# A nanobody against an aphid chromo shadow domain protein

The starting design is a 120-residue nanobody that sits side-on against a chromo shadow domain-containing protein from the aphid Macrosiphum euphorbiae, using framework residues alongside its CDR loops. Every structure and outcome here is a computational prediction, and none has been checked by experiment.

Target sequence: MANIATPTTKSFYVFNGFEAGLKPRDIINLKNYNGQNYFLIKWWKTEDPTFVKTEVANARCPLLVCEFYQKHTVFKGATILSKGKRNLT

Starting nanobody: QVQLQESGGGLVQAGGSLRLSCAASGSISSFISMDWDRQAPGKQRELVATIFSNGNTLYADSVKGRFTISRDNAKNTVYLQMNSLKPEDTAVYYCNAIERVRGGEVDPYWGQGTQVTVSS

Predicted starting complex, target first:
Amino acid sequence: MANIATPTTKSFYVFNGFEAGLKPRDIINLKNYNGQNYFLIKWWKTEDPTFVKTEVANARCPLLVCEFYQKHTVFKGATILSKGKRNLT
Amino acid sequence: QVQLQESGGGLVQAGGSLRLSCAASGSISSFISMDWDRQAPGKQRELVATIFSNGNTLYADSVKGRFTISRDNAKNTVYLQMNSLKPEDTAVYYCNAIERVRGGEVDPYWGQGTQVTVSS
């Protein structure tokens, strides 16, 4: 299949590992790259993570996407800003 | 806890050069990646450059060929060499890093930003 994008434009690091049959291990970053949002995904059986469009990751590994957002949610300035503590007991 | 501190920003004429530094308060040899982002007024924050632990790099198309990211593990510092600067490069530049700690968690670190202003 011919691809107009050249290999020297960093296709190695902007690469949809799902299309190559790779299994996602972790989502370790989120960046806006060239106007689009990408997750940085670490794959099993590889050393190098790759950037994957967020829409692809949302569809293909939603649990890892949820875990990423949970780990990176920050409550700054929220000195008891929830009205009373969230008490589930 | 690692802290990141950016420096090297300033005012420069178009066509000029600047070198930004991002000094870490601890070792950077275990970082998965270190990045430079930028944000201009009224625009989304965007990735400018990334350097991975194996030394490989990635650049935004708008800076490719003009900017170079590098690191010096002995100094715990990441650099952004910015050449052939354009007014469009005017922004606050942020350093960001991701370290994997034991237990599989990631630990993000952010700098406060340094202003780069490119005059015509």

Numbering runs sequentially along each chain and follows no antibody scheme. The binder's L47 makes a backbone-to-backbone hydrogen bond with N32, on a target strand. The binder's D35 and D37 form salt bridges with the neighboring target K31. CDR2 covers the target's Y13, V14, Y33 and F51, while CDR3 reaches target N29.

## CDR2 and the central strand

In the first trial, L58F is predicted to reduce affinity sharply compared with the running best, here the starting design. The binder's L58, in CDR2, nestles against target V14, Y33 and F51. With phenylalanine, no reliable pose emerges. The ring may be too bulky for this hydrophobic patch.

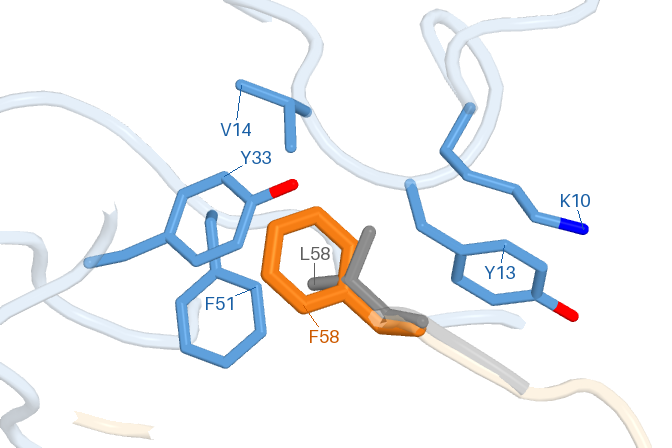
L58F is laid onto the earlier pose near target Y13, V14, Y33 and F51, with the old side chain gray, the new one orange and target residues blue. In every panel, a dashed line is a polar contact in that particular model; only those that persist from model to model count as bonds in the text.

The next trial evaluates L58V, which badly hurts predicted binding. Again the complex cannot be placed with confidence. Valine is hydrophobic but shorter, and probably cannot span the patch as leucine does.

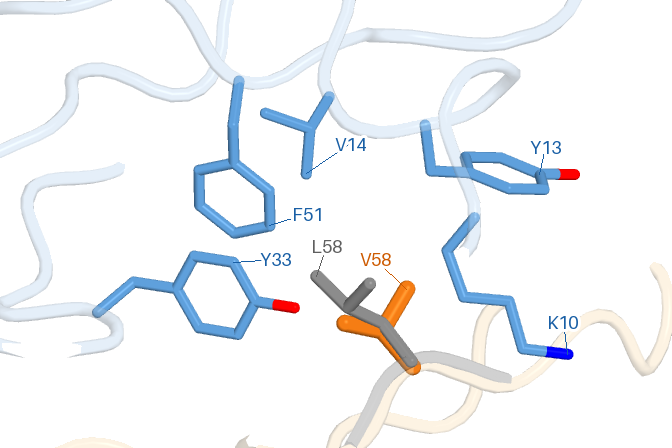
L58V is laid onto the earlier pose near target V14, Y33 and F51.

When you put D35Y into the binder, predicted affinity falls steeply. Tyrosine removes the CDR1 charge that pairs with target K31 and adds a large ring. Either could explain why no dependable pose remains.

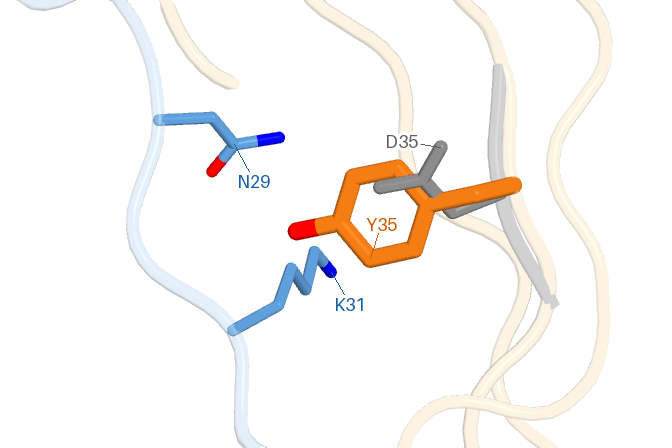
D35Y is laid onto the earlier pose beside target N29 and K31.

The L58A substitution greatly reduces predicted affinity. Its pose is also uncertain, and a lone methyl group presumably leaves most of leucine's packing unreplaced.

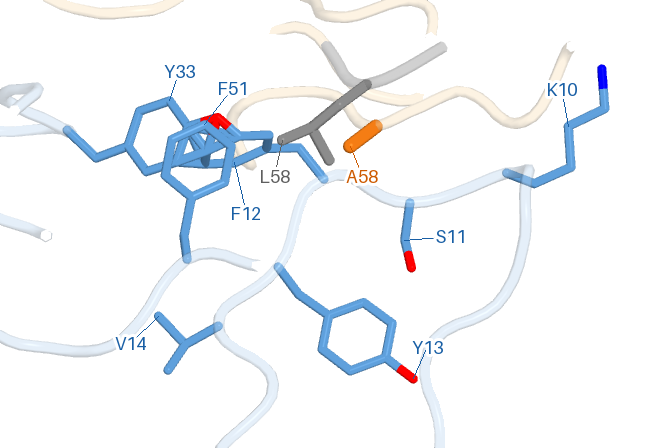
L58A is shown with target Y13, V14, Y33 and F51.

N56K is predicted to preserve affinity at about the level of the running best. In CDR2, N56 both hydrogen-bonds to and leans on target Y13. Lysine keeps only the packing, which suggests the hydrogen bond is dispensable. With no clear gain, asparagine stays.

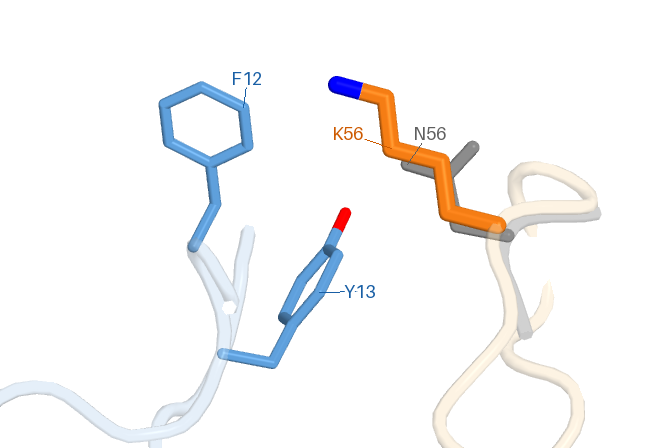
N56K is shown beside target F12 and Y13.

## CDR3 and its neighbors

Modelling I98M shows a heavy cost to binding. The binder's I98, in CDR3, rests against target N29, and methionine yields no trustworthy pose. A compact, branched side chain may sit on this strand better than a long, flexible one.

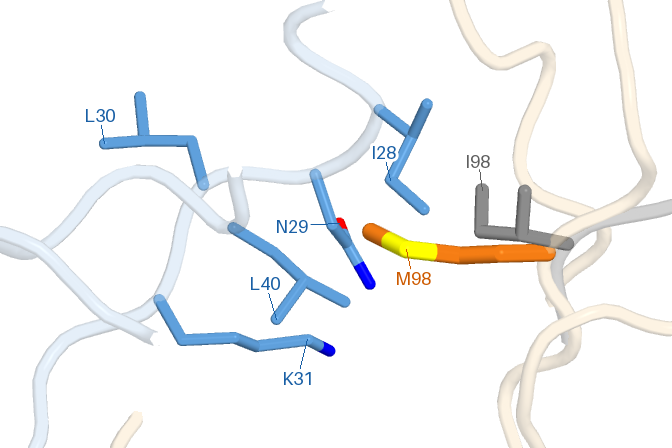
I98M is laid onto the earlier pose near target I28, N29 and K31.

With V106Y in the binder, predicted affinity rises substantially. Valine at this CDR3 position has no lasting contact with the target. Tyrosine reaches across to pack on target I28 and hydrogen-bond to the backbone of I27, and the binder's G104 gains a backbone hydrogen bond to target R25. The ring and its hydroxyl appear to anchor a loose stretch of loop. This becomes the running best.

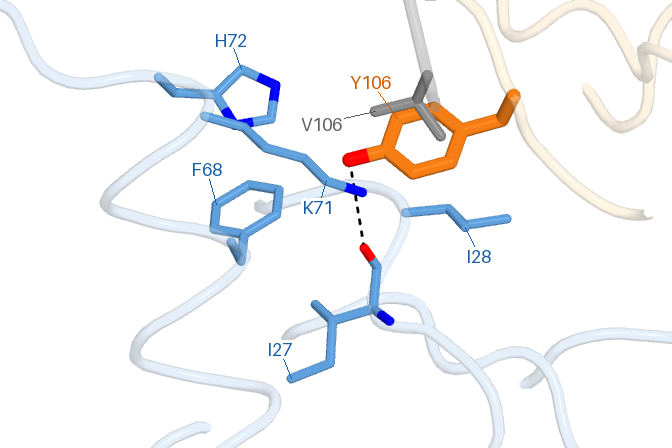
V106Y is shown with target I27, I28, F68, K71 and H72.

The D35S substitution strongly reduces predicted affinity. Aspartate packs against target K31 and pairs with its charge, whereas serine leaves no convincing pose. Since small and large neutral replacements both fare poorly, the charge is probably what matters.

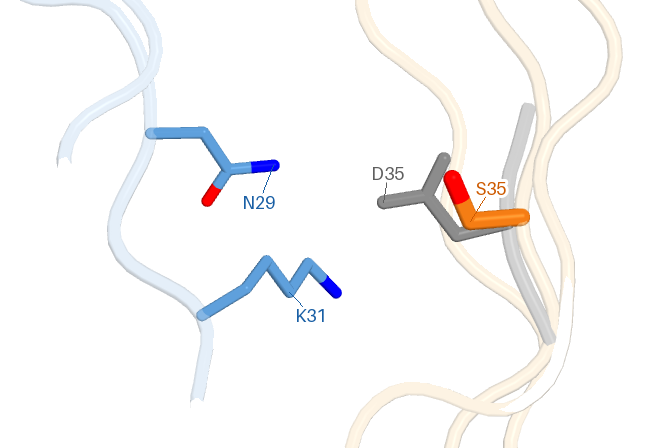
D35S is laid onto the earlier pose beside target N29 and K31.

N96F is expected to bind far more weakly than the running best. At the base of CDR3, N96 hydrogen-bonds to target N29 and K31, while phenylalanine merely presses against them. The binder shifts, losing the packing of its I32 on target I28, D35 on K31 and L47 on F51. A bulky ring seems to disrupt this polar spot and its surroundings.

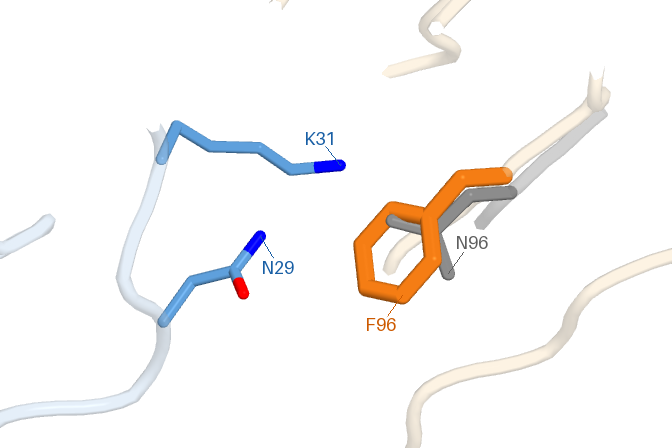
N96F is shown against target N29 and K31.

Evaluating Y106K shows that it hurts predicted binding. Lysine keeps no stable contact where tyrosine held target I27 and I28. The pose moves, and the hydrogen bonds from binder G104 to target R25 and binder N96 to target N29 disappear. Length alone apparently cannot replace the ring and hydroxyl.

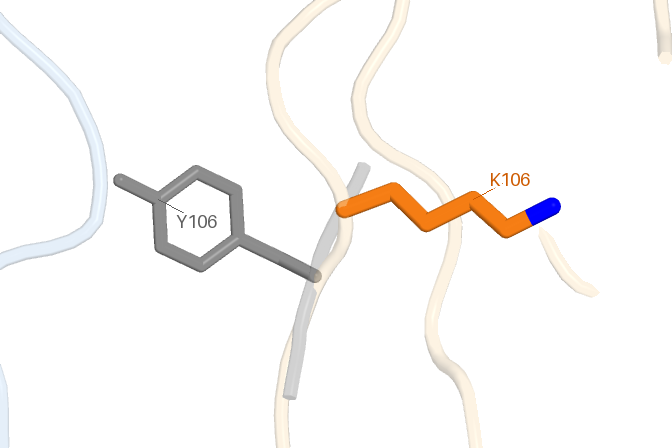
Y106K is shown with the old binder laid onto the new pose, with no target residue close enough to draw.

## Around the rim

When you introduce F52A, computed affinity falls. The CDR2 ring lies against target Y13, but alanine only grazes T9, K10 and S11 in a shifted pose. The binder's I32 also leaves target I28 and P49, and its L47 leaves F51. The aromatic contact probably helps set the binder's orientation.

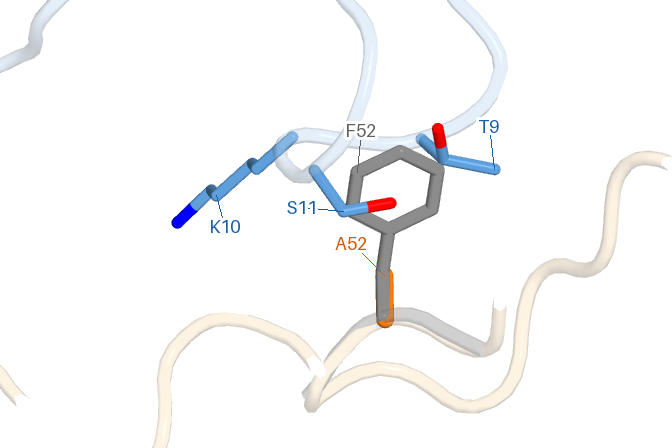
F52A is shown near target T9, K10 and S11, with the old binder laid onto the new pose.

The R100A substitution is roughly neutral for predicted affinity. This CDR3 arginine only brushes target E47, and alanine makes no persistent contact. Although the pose shifts, the arginine seems to contribute little. The mutation is not carried forward.

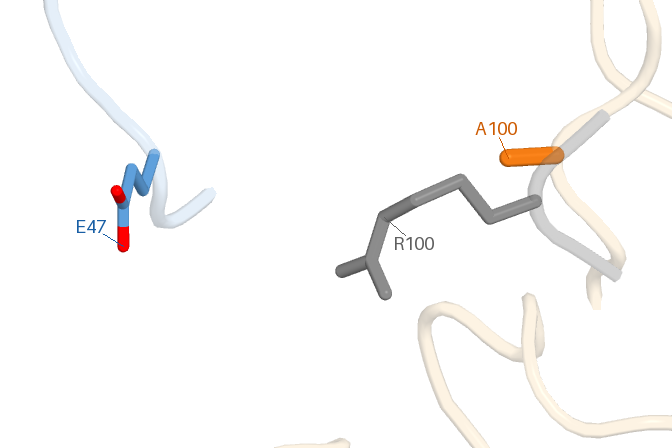
R100A is shown near target E47.

P108N is predicted to enhance affinity over the running best. Proline, late in CDR3, just skims target H72 and R86. Asparagine hydrogen-bonds to target N29, which the binder's N96 also engages. That amide pairing plausibly supplies the gain, and P108N joins V106Y in the running best.

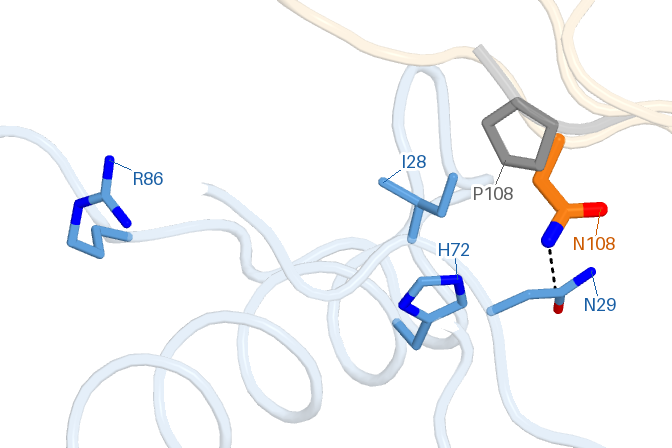
P108N is shown with target I28, N29, H72 and R86.

## The hydrophobic patch and the N29 region

A trial of L58F on this background finds that it hurts predicted binding. This time there is a pose to inspect, and phenylalanine keeps target V14 and Y33 but loses F51. The binder's A60 and D61 gain contacts with target Y33, while its L47 loses packing there. Backbone hydrogen bonds from binder Y59 to target Y33 and binder D61 to target N34 also break. The ring seems to fit only by unsettling its neighbors, so leucine stays.

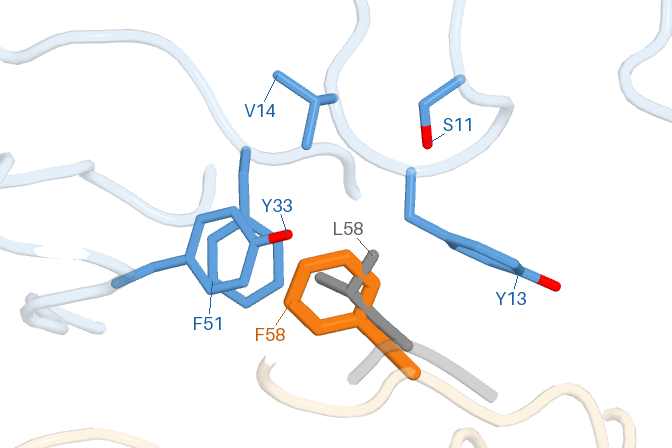
L58F is shown with target Y13, V14, Y33 and F51.

When you put S33T into the binder, predicted affinity rises. Serine and threonine at this CDR1 position both make only glancing contact with target L40, so the contacts do not explain the gain. S33T is carried into the running best.

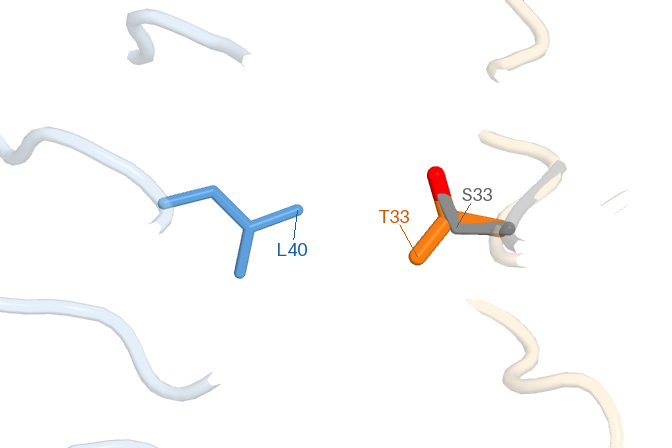
S33T is shown beside target L40.

The N108E substitution reduces predicted affinity. Glutamate loses the hydrogen bond to target N29 and only grazes that residue and H72, while the binder's I98 comes off target I28. Longer and unable to donate a hydrogen bond, glutamate is probably a poor stand-in for the amide.

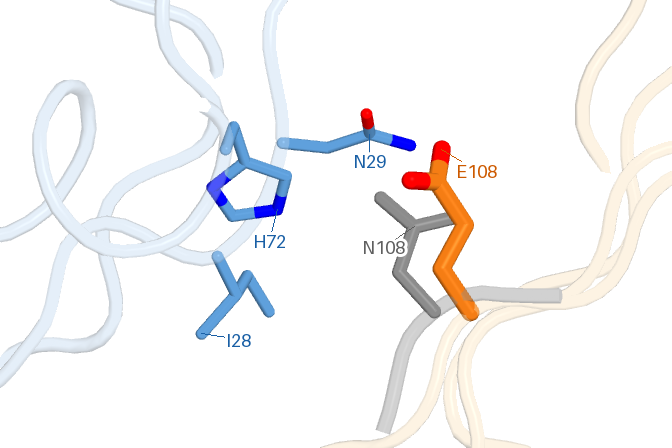
N108E is shown with target I28, N29 and H72.

N108L, compared with the running best, is predicted to reduce affinity drastically. Leucine is close to asparagine in size but cannot hydrogen-bond, and it only skims target I28, N29 and H72. The binder's N96 also loses its bond to N29. Together with glutamate, this suggests the site needs both the right reach and the right polar groups.

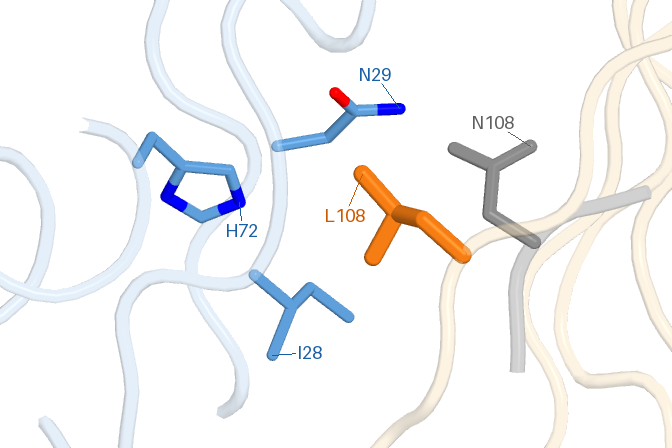
N108L is shown with target I28, N29 and H72.

## The final complex

The best design overall carries S33T, V106Y and P108N. It is predicted to bind far better than the start, with a confidently modelled interface.

Final nanobody: QVQLQESGGGLVQAGGSLRLSCAASGSISSFITMDWDRQAPGKQRELVATIFSNGNTLYADSVKGRFTISRDNAKNTVYLQMNSLKPEDTAVYYCNAIERVRGGEYDNYWGQGTQVTVSS

Here the binder's Y106 hydrogen-bonds to target R25 and packs on D26 and I28, and its E105 forms a salt bridge with target K71.

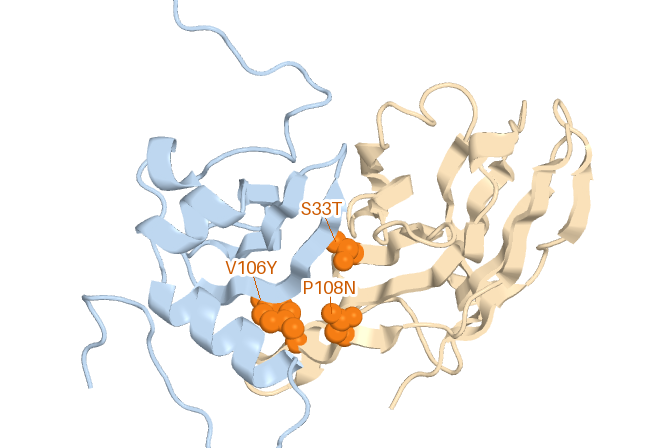
The final complex shows the target in pale blue, the binder in pale orange and the side chains that differ from the start as orange spheres.

## What this target wants

The predictions favor a binder that meets the target's central strand with matching polar groups. That means aspartate at binder position 35 against target K31, accompanied by the untested D37, and asparagines at 96 and 108 around target N29. They also favor well-fitted packing: leucine at 58 on target V14, Y33 and F51, phenylalanine at 52 on Y13, isoleucine at 98 on I28 and N29, and tyrosine at 106 on I28. Threonine is preferred to serine at 33, for unclear reasons, while 56 and 100 each tolerate the replacement tried.

The predictions argue against neutralizing 35, resizing 58, using methionine at 98, removing the rings at 52 or 106, and giving up the amides at 96 or 108.